Side-chain requirements for a nanobody against a DUF4286 family protein

The site on this DUF4286 family protein from Alphaproteobacteria posed a problem of mixed chemistry. Its helices and strands presented acidic and basic groups, which are costly to remove from water, alongside nonpolar groups that favor burial.

Target sequence: MKYARVINIELKSSQDLEIFYKKWEKWLPENMPKAVSRTLVRTSPNSTLMMAVYESEEIAESAREVVQKFFDLASEHMHDVVELHGEVMLD

Starting nanobody (VHH) sequence: QLQLVESGGGLVQAGGSLRLSCTASGSTYSMGWFRQGPGKEREFVASIFVSTGNTYYVDSVKGRFTISRDNAKNTLYLQMNSLKSEDTAVYYCAAREDWRNWGAKHWGKGTRVTVSS

The predicted pose of the binder on its target:
């Protein structure tokens, strides 16, 4: 069963969002497990929504620590994070 | 609330070693070290995830620093070897008490490390 993770991220400013994005863009290919799809959406000047679909819950689980490590690396730019996850019911 | 108390900072010559400690008052999902050098933003140093034992390091400390944890004492360590002047900073212990904490949630007061040449 495909599995999705959705993370709403509030950055400290629009400038912090730009720096966060540049760091994520560099981080992603070297560190993250392969996803069926991966989307980063700018939802406001200071906010992003990251969405990833994985082939299984196991793969999504293996990505958890890697994303949390990235948030540690980028923490100086971040204000708040809300995470949701679940099975993909329709794709 | 989860409390984090650091110790082990001090003055050391370049090339020397120090070991930092951080004791947590309760359960943690992950713990780590961050540092803030003079005139710099706080930056990530190293982390450990309790259930997996996985460790992560910023590139500038790889091969010189080792993060570890004593589960029985609920104590985090940072062994710092081959210290350089650029390692001079206040070192902060940080923790997540639960995997649902996607950013680091709790911070200690910090312990100062000064590396002299």
């Amino acid at each position: 069963m495909k599995y999705a993770r959705v993370i709403n991220i509030e950055l400290k400013s629009s400038q912090d969002l730009e720096i966060f994005y540049k760091k994520w863009e560099k981080w992603l290919p070297e560190n993250m497990p392969k996803a069926v799809s991966r989307t980063l959406v700018r939802t406001s000047p200071n906010s992003t929504l990251m969405m990833a679909v994985y082939e299984s819950e196991e793969i999504a689980e293996s990505a958890r620590e890697v994303v949390q490590k990235f948030f540690d690396l980028a923490s100086e730019h971040m204000h708040d994070v809300v995470e949701l996850h679940g099975e993909v019911m329709l794709d | 609330q989860l409390q984090l108390v650091e110790s082990g900072g001090g003055l050391v010559q370049a090339g020397g070693s120090l070991r930092l400690s951080c004791t947590a008052s309760g359960s943690t999902y992950s713990m780590g070290w961050f540092r803030q050098g003079p005139g710099k933003e706080r930056e990530f140093v190293a982390s450990i995830f309790v259930s997996t034992g996985n460790t992560y390091y910023v590139d500038s400390v790889k091969g010189r620093f080792t993060i570890s944890r004593d589960n029985a004492k609920n104590t985090l360590y940072l062994q710092m070897n081959s210290l350089k002047s650029e390692d001079t900073a206040v070192y902060y212990c940080a923790a997540r008490e639960d995997w649902r904490n996607w950013g680091a949630k709790h911070w200690g007061k910090g312990t100062r490390v000064t590396v002299s040449s």

All structures and binding effects were computed, not measured, and may be in error. Numbering is sequential along each chain rather than by an antibody scheme, and residues belong to the nanobody unless assigned to the target.

For the Trp102Tyr/Ala104Gly candidate, predicted binding was far worse than for the starting parent sequence. Trp102 had lain against target Arg5, Ile7, Arg64, Val67, Gln68, Phe71, Val81 and Glu83, whereas Ala104 only grazed target Asp72. The candidate could not be placed reliably. Loss of the broad indole ring spanning helix and strands was a plausible cause, although neither mutation was tested alone.

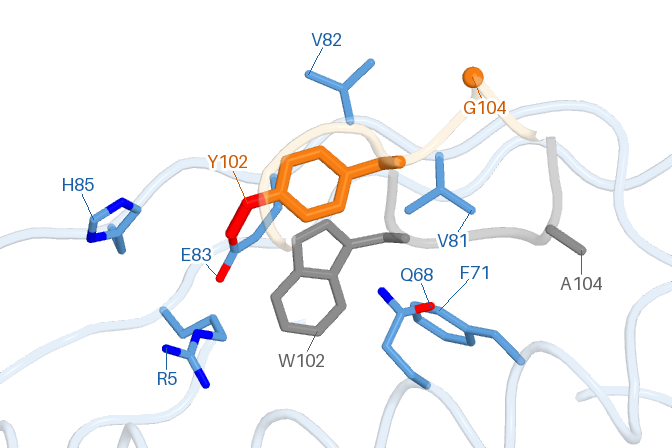
Trp102Tyr/Ala104Gly near target Arg5, Gln68, Phe71 and Val81, with old side chains gray, new ones orange and target residues blue. The close-ups each come from a single predicted structure, whose polar contacts are dashed; some don't hold up in repeat predictions, and the text doesn't count them.

The binder with Tyr29Gln/Tyr56Arg/Trp99Asp was predicted to be a far weaker hit than the parent sequence, and its orientation was uncertain. In the parent, Tyr29 hydrogen-bonded to target Gln68, Tyr56 rested on target Lys69, and Trp99 covered target Arg64 and His85. Exchanging these rings for polar or charged groups probably sacrificed packing.

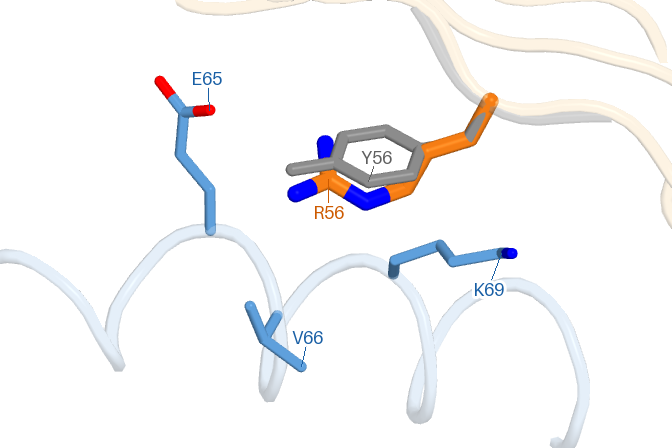
Tyr56Arg, superimposed on the parent's pose, with target Glu65, Val66 and Lys69.

Tyr29Phe/Phe49Asn/Trp102Ser was evaluated for its effect on binding, and the prediction was strongly unfavorable. No dependable binding geometry emerged. The mutations removed the Tyr29 hydroxyl, the Phe49 ring that lay against target Glu65 and Gln68, and the Trp102 indole, any of which could have mattered.

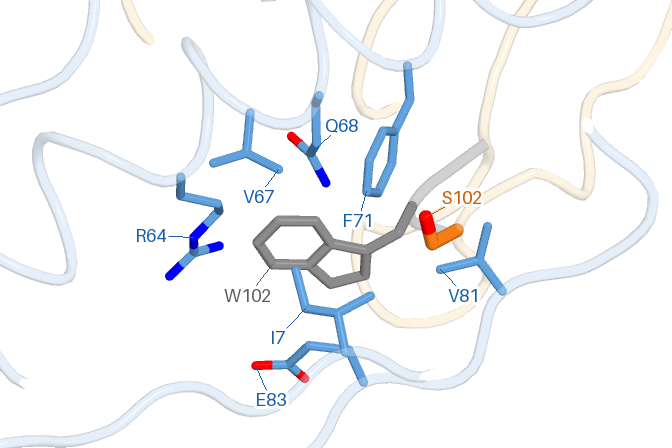
Trp102Ser, superimposed on the parent's pose, with target Ile7, Val67, Phe71 and Val81.

With Asn54Ser/Gly103Leu, predicted binding went up, and this candidate became the parent sequence. Gly103 had made no lasting contact, but Leu103 reached target Phe71, Met78, Asp80 and Val81. Position 54 exchanged a hydrogen bond to target Glu65 for one to target Lys69. Covering a largely nonpolar patch with leucine plausibly helped, although the mutations were not separated. The gain came despite Glu43 approaching the like-charged target Glu76.

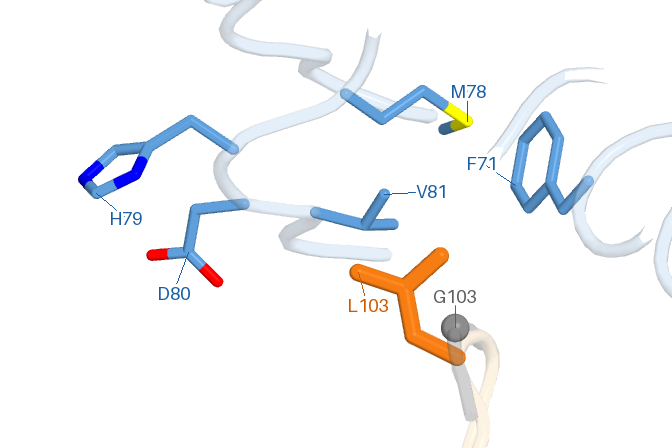
Gly103Leu with target Phe71, Met78, His79, Asp80 and Val81.

The Thr52Arg/Trp102Tyr candidate showed greatly reduced binding in the calculations and had no trustworthy placement. Thr52 had hydrogen-bonded to target Glu65, an acid with which arginine might in principle pair. The recurrence of Trp102Tyr in a large loss suggested that a smaller aromatic ring could not replace the indole.

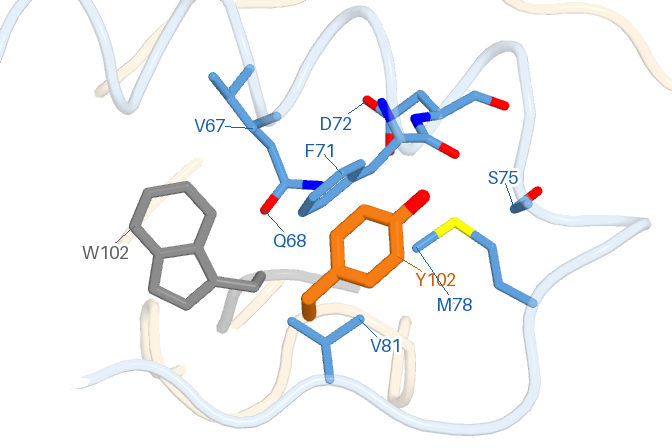
Trp102Tyr with target Val67, Gln68, Phe71, Met78 and Val81.

Our calculations indicated that Asp98Ser/Asn101Asp favored complex formation, and both mutations were carried forward. Position 98 had no persistent partner before or after, and Asp101 retained the backbone hydrogen bond to target Gln68. Elsewhere, Ser54 gained a hydrogen bond to target Glu65, while Trp99 lost contact with target His85. These contacts did not clearly explain the improvement.

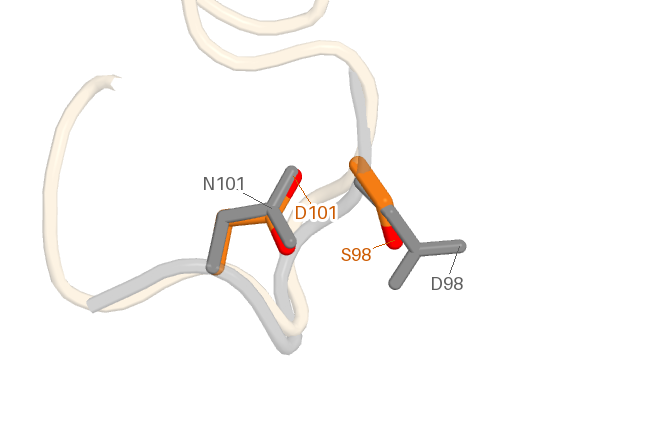
Asp98Ser/Asn101Asp, with no target residue near enough to be drawn.

For Thr52Ser/Trp99Pro/Lys105Asp, the modelled interface bound far worse. Ser52 preserved the hydrogen bond to target Glu65, and position 105 remained unengaged. Pro99 still touched target Arg64 but lacked the backbone hydrogen bonds of Trp99 to target Arg64 and Gln68. Tyr29 and Phe34 also lost their respective contacts with target Gln68 and Asp72, although Trp102 gained a backbone bond to that glutamine. Proline, which restricts the backbone and has no amide hydrogen, may have distorted the loop.

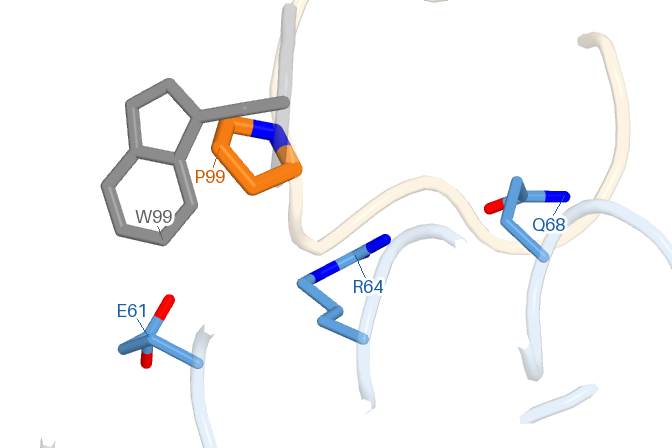
Trp99Pro with target Glu61, Arg64 and Gln68.

The binder carrying Ser47Asp/Phe49Ser/Tyr56Glu was a much weaker predicted hit than the parent sequence. Where Ser47 had made little contact, Asp47 formed a salt bridge with target Lys69 but sat near the acidic target Asp72. Ser49 hydrogen-bonded to target Glu65 in place of ring packing across target Glu65, Gln68 and Lys69. Glu56 met that lysine too, but put a charge against target Trp27 and Leu73. The new polar interactions apparently did not repay the lost aromatic surface.

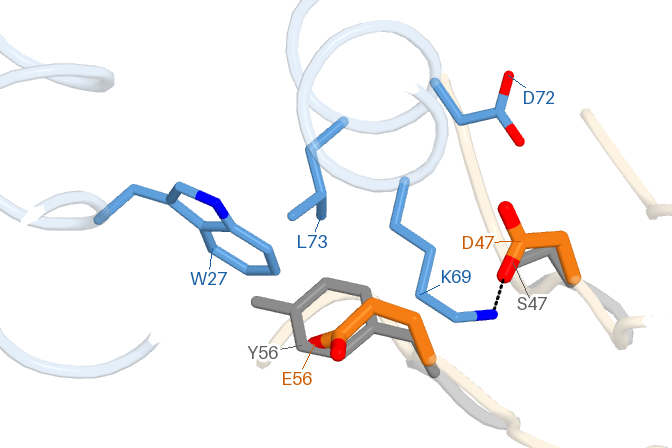
Ser47Asp/Tyr56Glu with target Trp27, Lys69, Asp72 and Leu73.

Tyr29Asn/Thr52Lys/Ser54Lys was assessed, and its computed effect was strongly unfavorable. Asn29 scarcely reached target Gln68, and Lys52 lost the hydrogen bond to target Glu65. Lys54 formed a salt bridge with that glutamate, replacing the serine's hydrogen bonds to target Glu65 and Lys69. An ion pair on a flexible side chain seemed insufficient compensation.

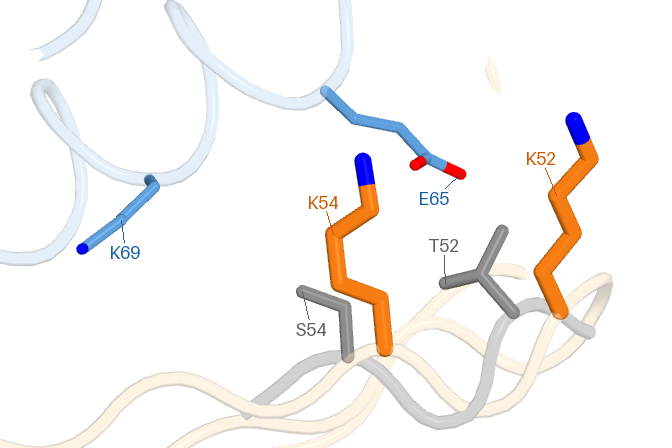
Thr52Lys/Ser54Lys with target Glu65 and Lys69.

With Tyr29Asp/Phe49Lys/Trp102Thr, predicted binding fell sharply. Asp29 no longer engaged target Gln68, and Thr102 kept only target Phe71 and Val81 from the indole's wide footprint. Lys49 traded ring packing for a salt bridge to target Glu65, while Thr52 and Ser54 lost their hydrogen bonds. Again, charge pairing did not appear to offset diminished packing.

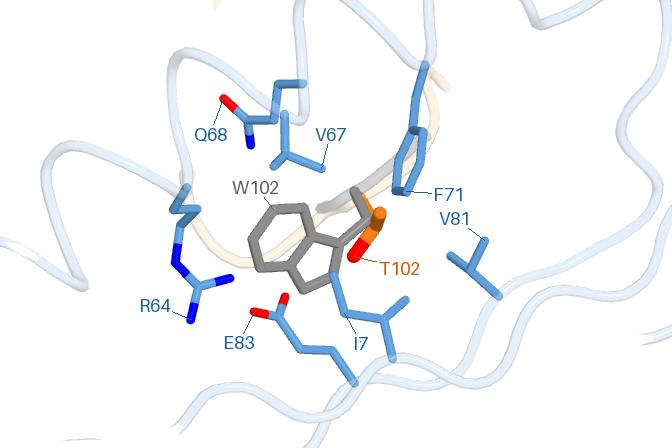
Trp102Thr with target Ile7, Val67, Phe71 and Val81.

The Phe49Asn/Leu103His candidate showed reduced predicted binding. Asn49 hydrogen-bonded to target Glu65 but gave up the ring's contacts, and His103 retained only target Val81 from the patch that leucine had covered. Tyr29 and Thr52 also lost hydrogen bonds. The result was consistent with a preference for nonpolar side chains at either or both mutated positions.

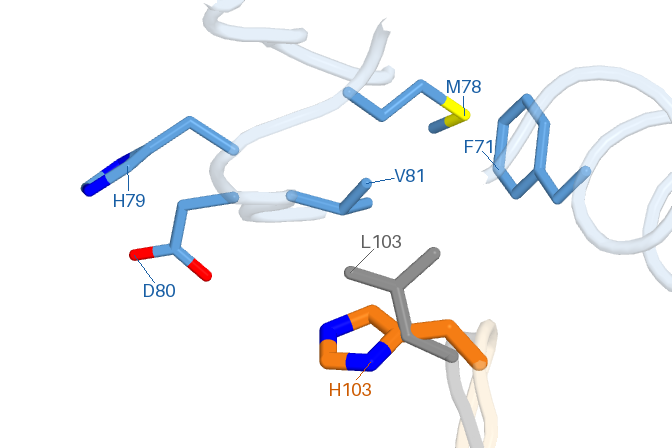
Leu103His with target Phe71, Met78, Asp80 and Val81.

The calculations indicated that Arg100Asp/Asp101Gly disfavored complex formation. Position 100 only brushed target Arg64 with either charge, and Gly101 kept the backbone hydrogen bond to target Gln68. The losses lay elsewhere, in Tyr29 packing against target Gln68 and the Trp99 backbone bond to target Arg64. Glycine may have loosened the loop.

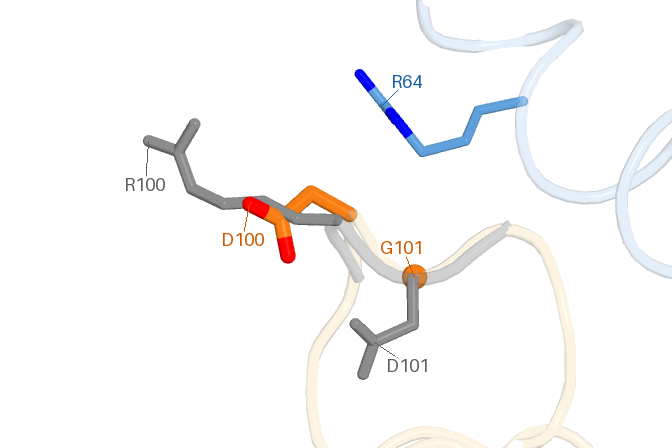
Arg100Asp/Asp101Gly with target Arg64.

For Thr52Ser/Tyr56Phe/Ala104Met, the interface was predicted to bind better, and this candidate became the parent sequence. Ser52 maintained the hydrogen bond to target Glu65, although Ser54 lost its own to that residue. Phe56 kept the tyrosine's contacts with target Trp27 and Leu73 and added target Lys69, while Met104 made only glancing contact with target Asp72. A phenyl ring plausibly suited those hydrophobic residues and the lysine's aliphatic stem, but its contribution was not isolated.

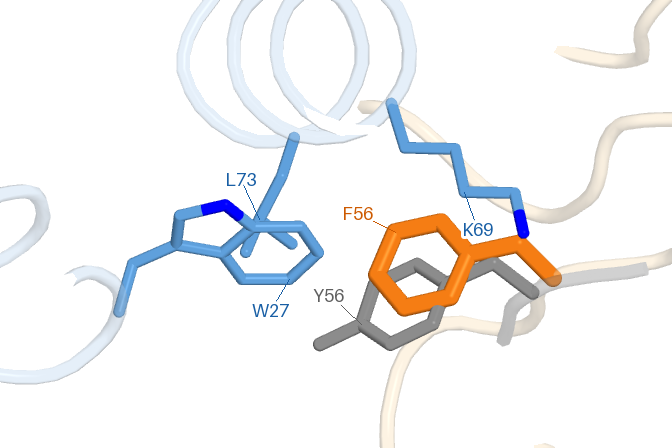
Tyr56Phe with target Trp27, Lys69 and Leu73.

The binder with Phe56Tyr/Glu97Arg/Trp99Ser was computed to be a weaker hit than the new parent sequence. Tyr56 lost contact with target Leu73, and position 97 had no stable partner in either form. Ser99 preserved the backbone hydrogen bonds but not the packing against target Arg64, suggesting that the side chain there also contributed.

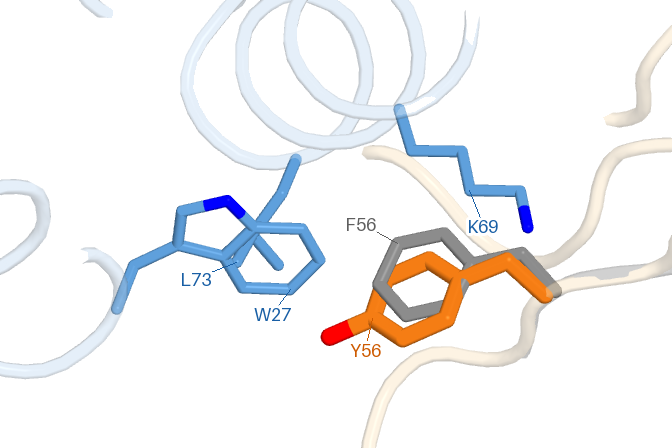
Phe56Tyr with target Trp27, Lys69 and Leu73.

Tyr29Phe/Ser47Gly/Phe49Leu was evaluated, and the predicted effect was unfavorable. Lacking a hydroxyl, Phe29 lost the hydrogen bond to target Gln68 and most of its contact. Gly47 gave up a marginal contact with target Asp72, and Leu49 merely skimmed target Glu65. Ser52 and Ser54 lost their hydrogen bonds, and Phe56 exchanged target Trp27 for target Asp72. Hydrophobicity alone seemed insufficient at position 49.

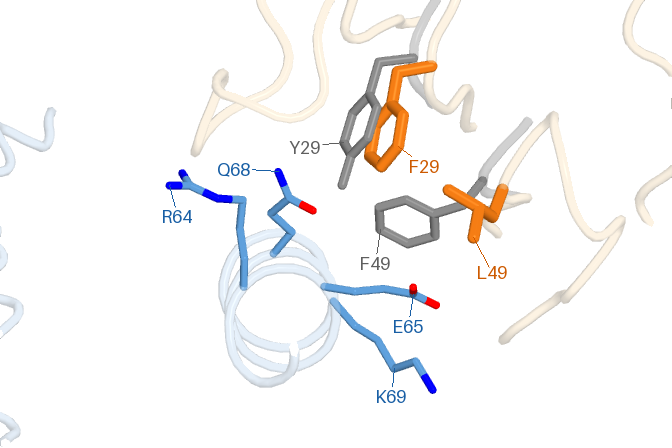
Tyr29Phe/Phe49Leu with target Arg64, Glu65, Gln68 and Lys69.

The Phe49Gln/Phe56Trp candidate showed greatly reduced binding in the model. Trp56 touched the same target residues as phenylalanine, whereas Gln49 kept only slight contact with target Glu65. Tyr29 and Ser52 lost their hydrogen bonds. The Phe49 ring may have supported these polar contacts, although the bulk of Trp56 could also have displaced them.

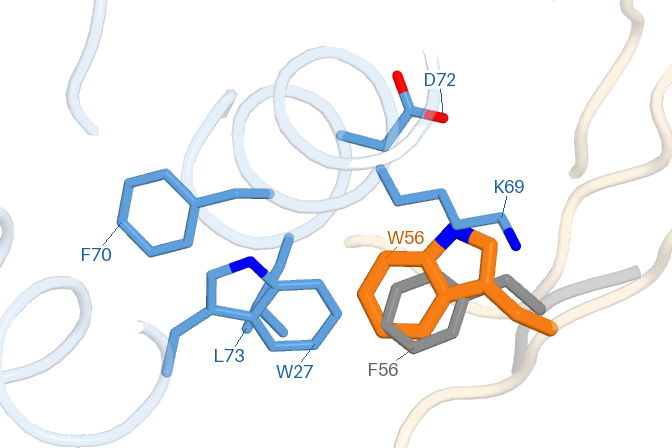
Phe56Trp with target Trp27, Lys69, Phe70, Asp72 and Leu73.

The best design overall combined Thr52Ser/Asn54Ser/Tyr56Phe/Asp98Ser/Asn101Asp/Gly103Leu/Ala104Met. It was predicted to bind far better than the starting nanobody, and its interface was modelled with confidence.

Final sequence: QLQLVESGGGLVQAGGSLRLSCTASGSTYSMGWFRQGPGKEREFVASIFVSSGSTFYVDSVKGRFTISRDNAKNTLYLQMNSLKSEDTAVYYCAARESWRDWLMKHWGKGTRVTVSS

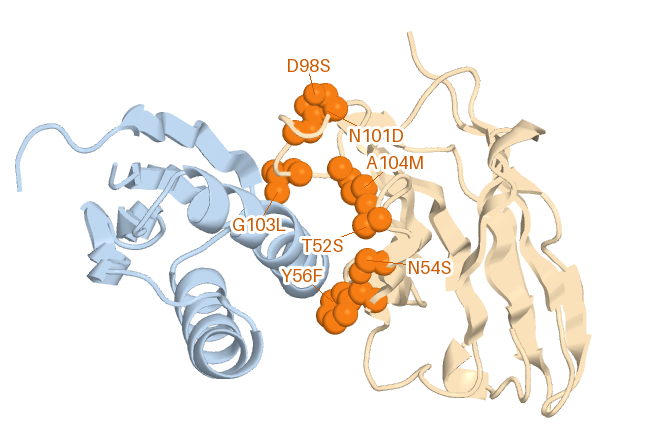
The final complex, with the target pale blue, the nanobody pale orange and side chains that differ from the start as orange spheres.

Because mutations were always combined, preferences at single positions remained inferences. The predictions favored Trp102 spanning the target's helix and strands, with nonpolar Leu103 beside it on target Phe71, Met78 and Val81. Along the helix they favored aromatic side chains: Tyr29 with its hydroxyl at target Gln68, Phe49 across target Glu65, Gln68 and Lys69, Phe56 against target Trp27 and Leu73, and Trp99 on target Arg64 with its backbone bonds intact. Small hydroxyl residues at 52 and 54 suited target Glu65 and Lys69. Phe34, Phe44 and the Arg96 salt bridge engaged target Asp72 but were never varied. The predictions disfavored candidates that shrank Trp102, replaced Tyr29 or Phe49, put proline at 99, or traded ring packing and hydrogen bonds for new charges, even when a salt bridge formed.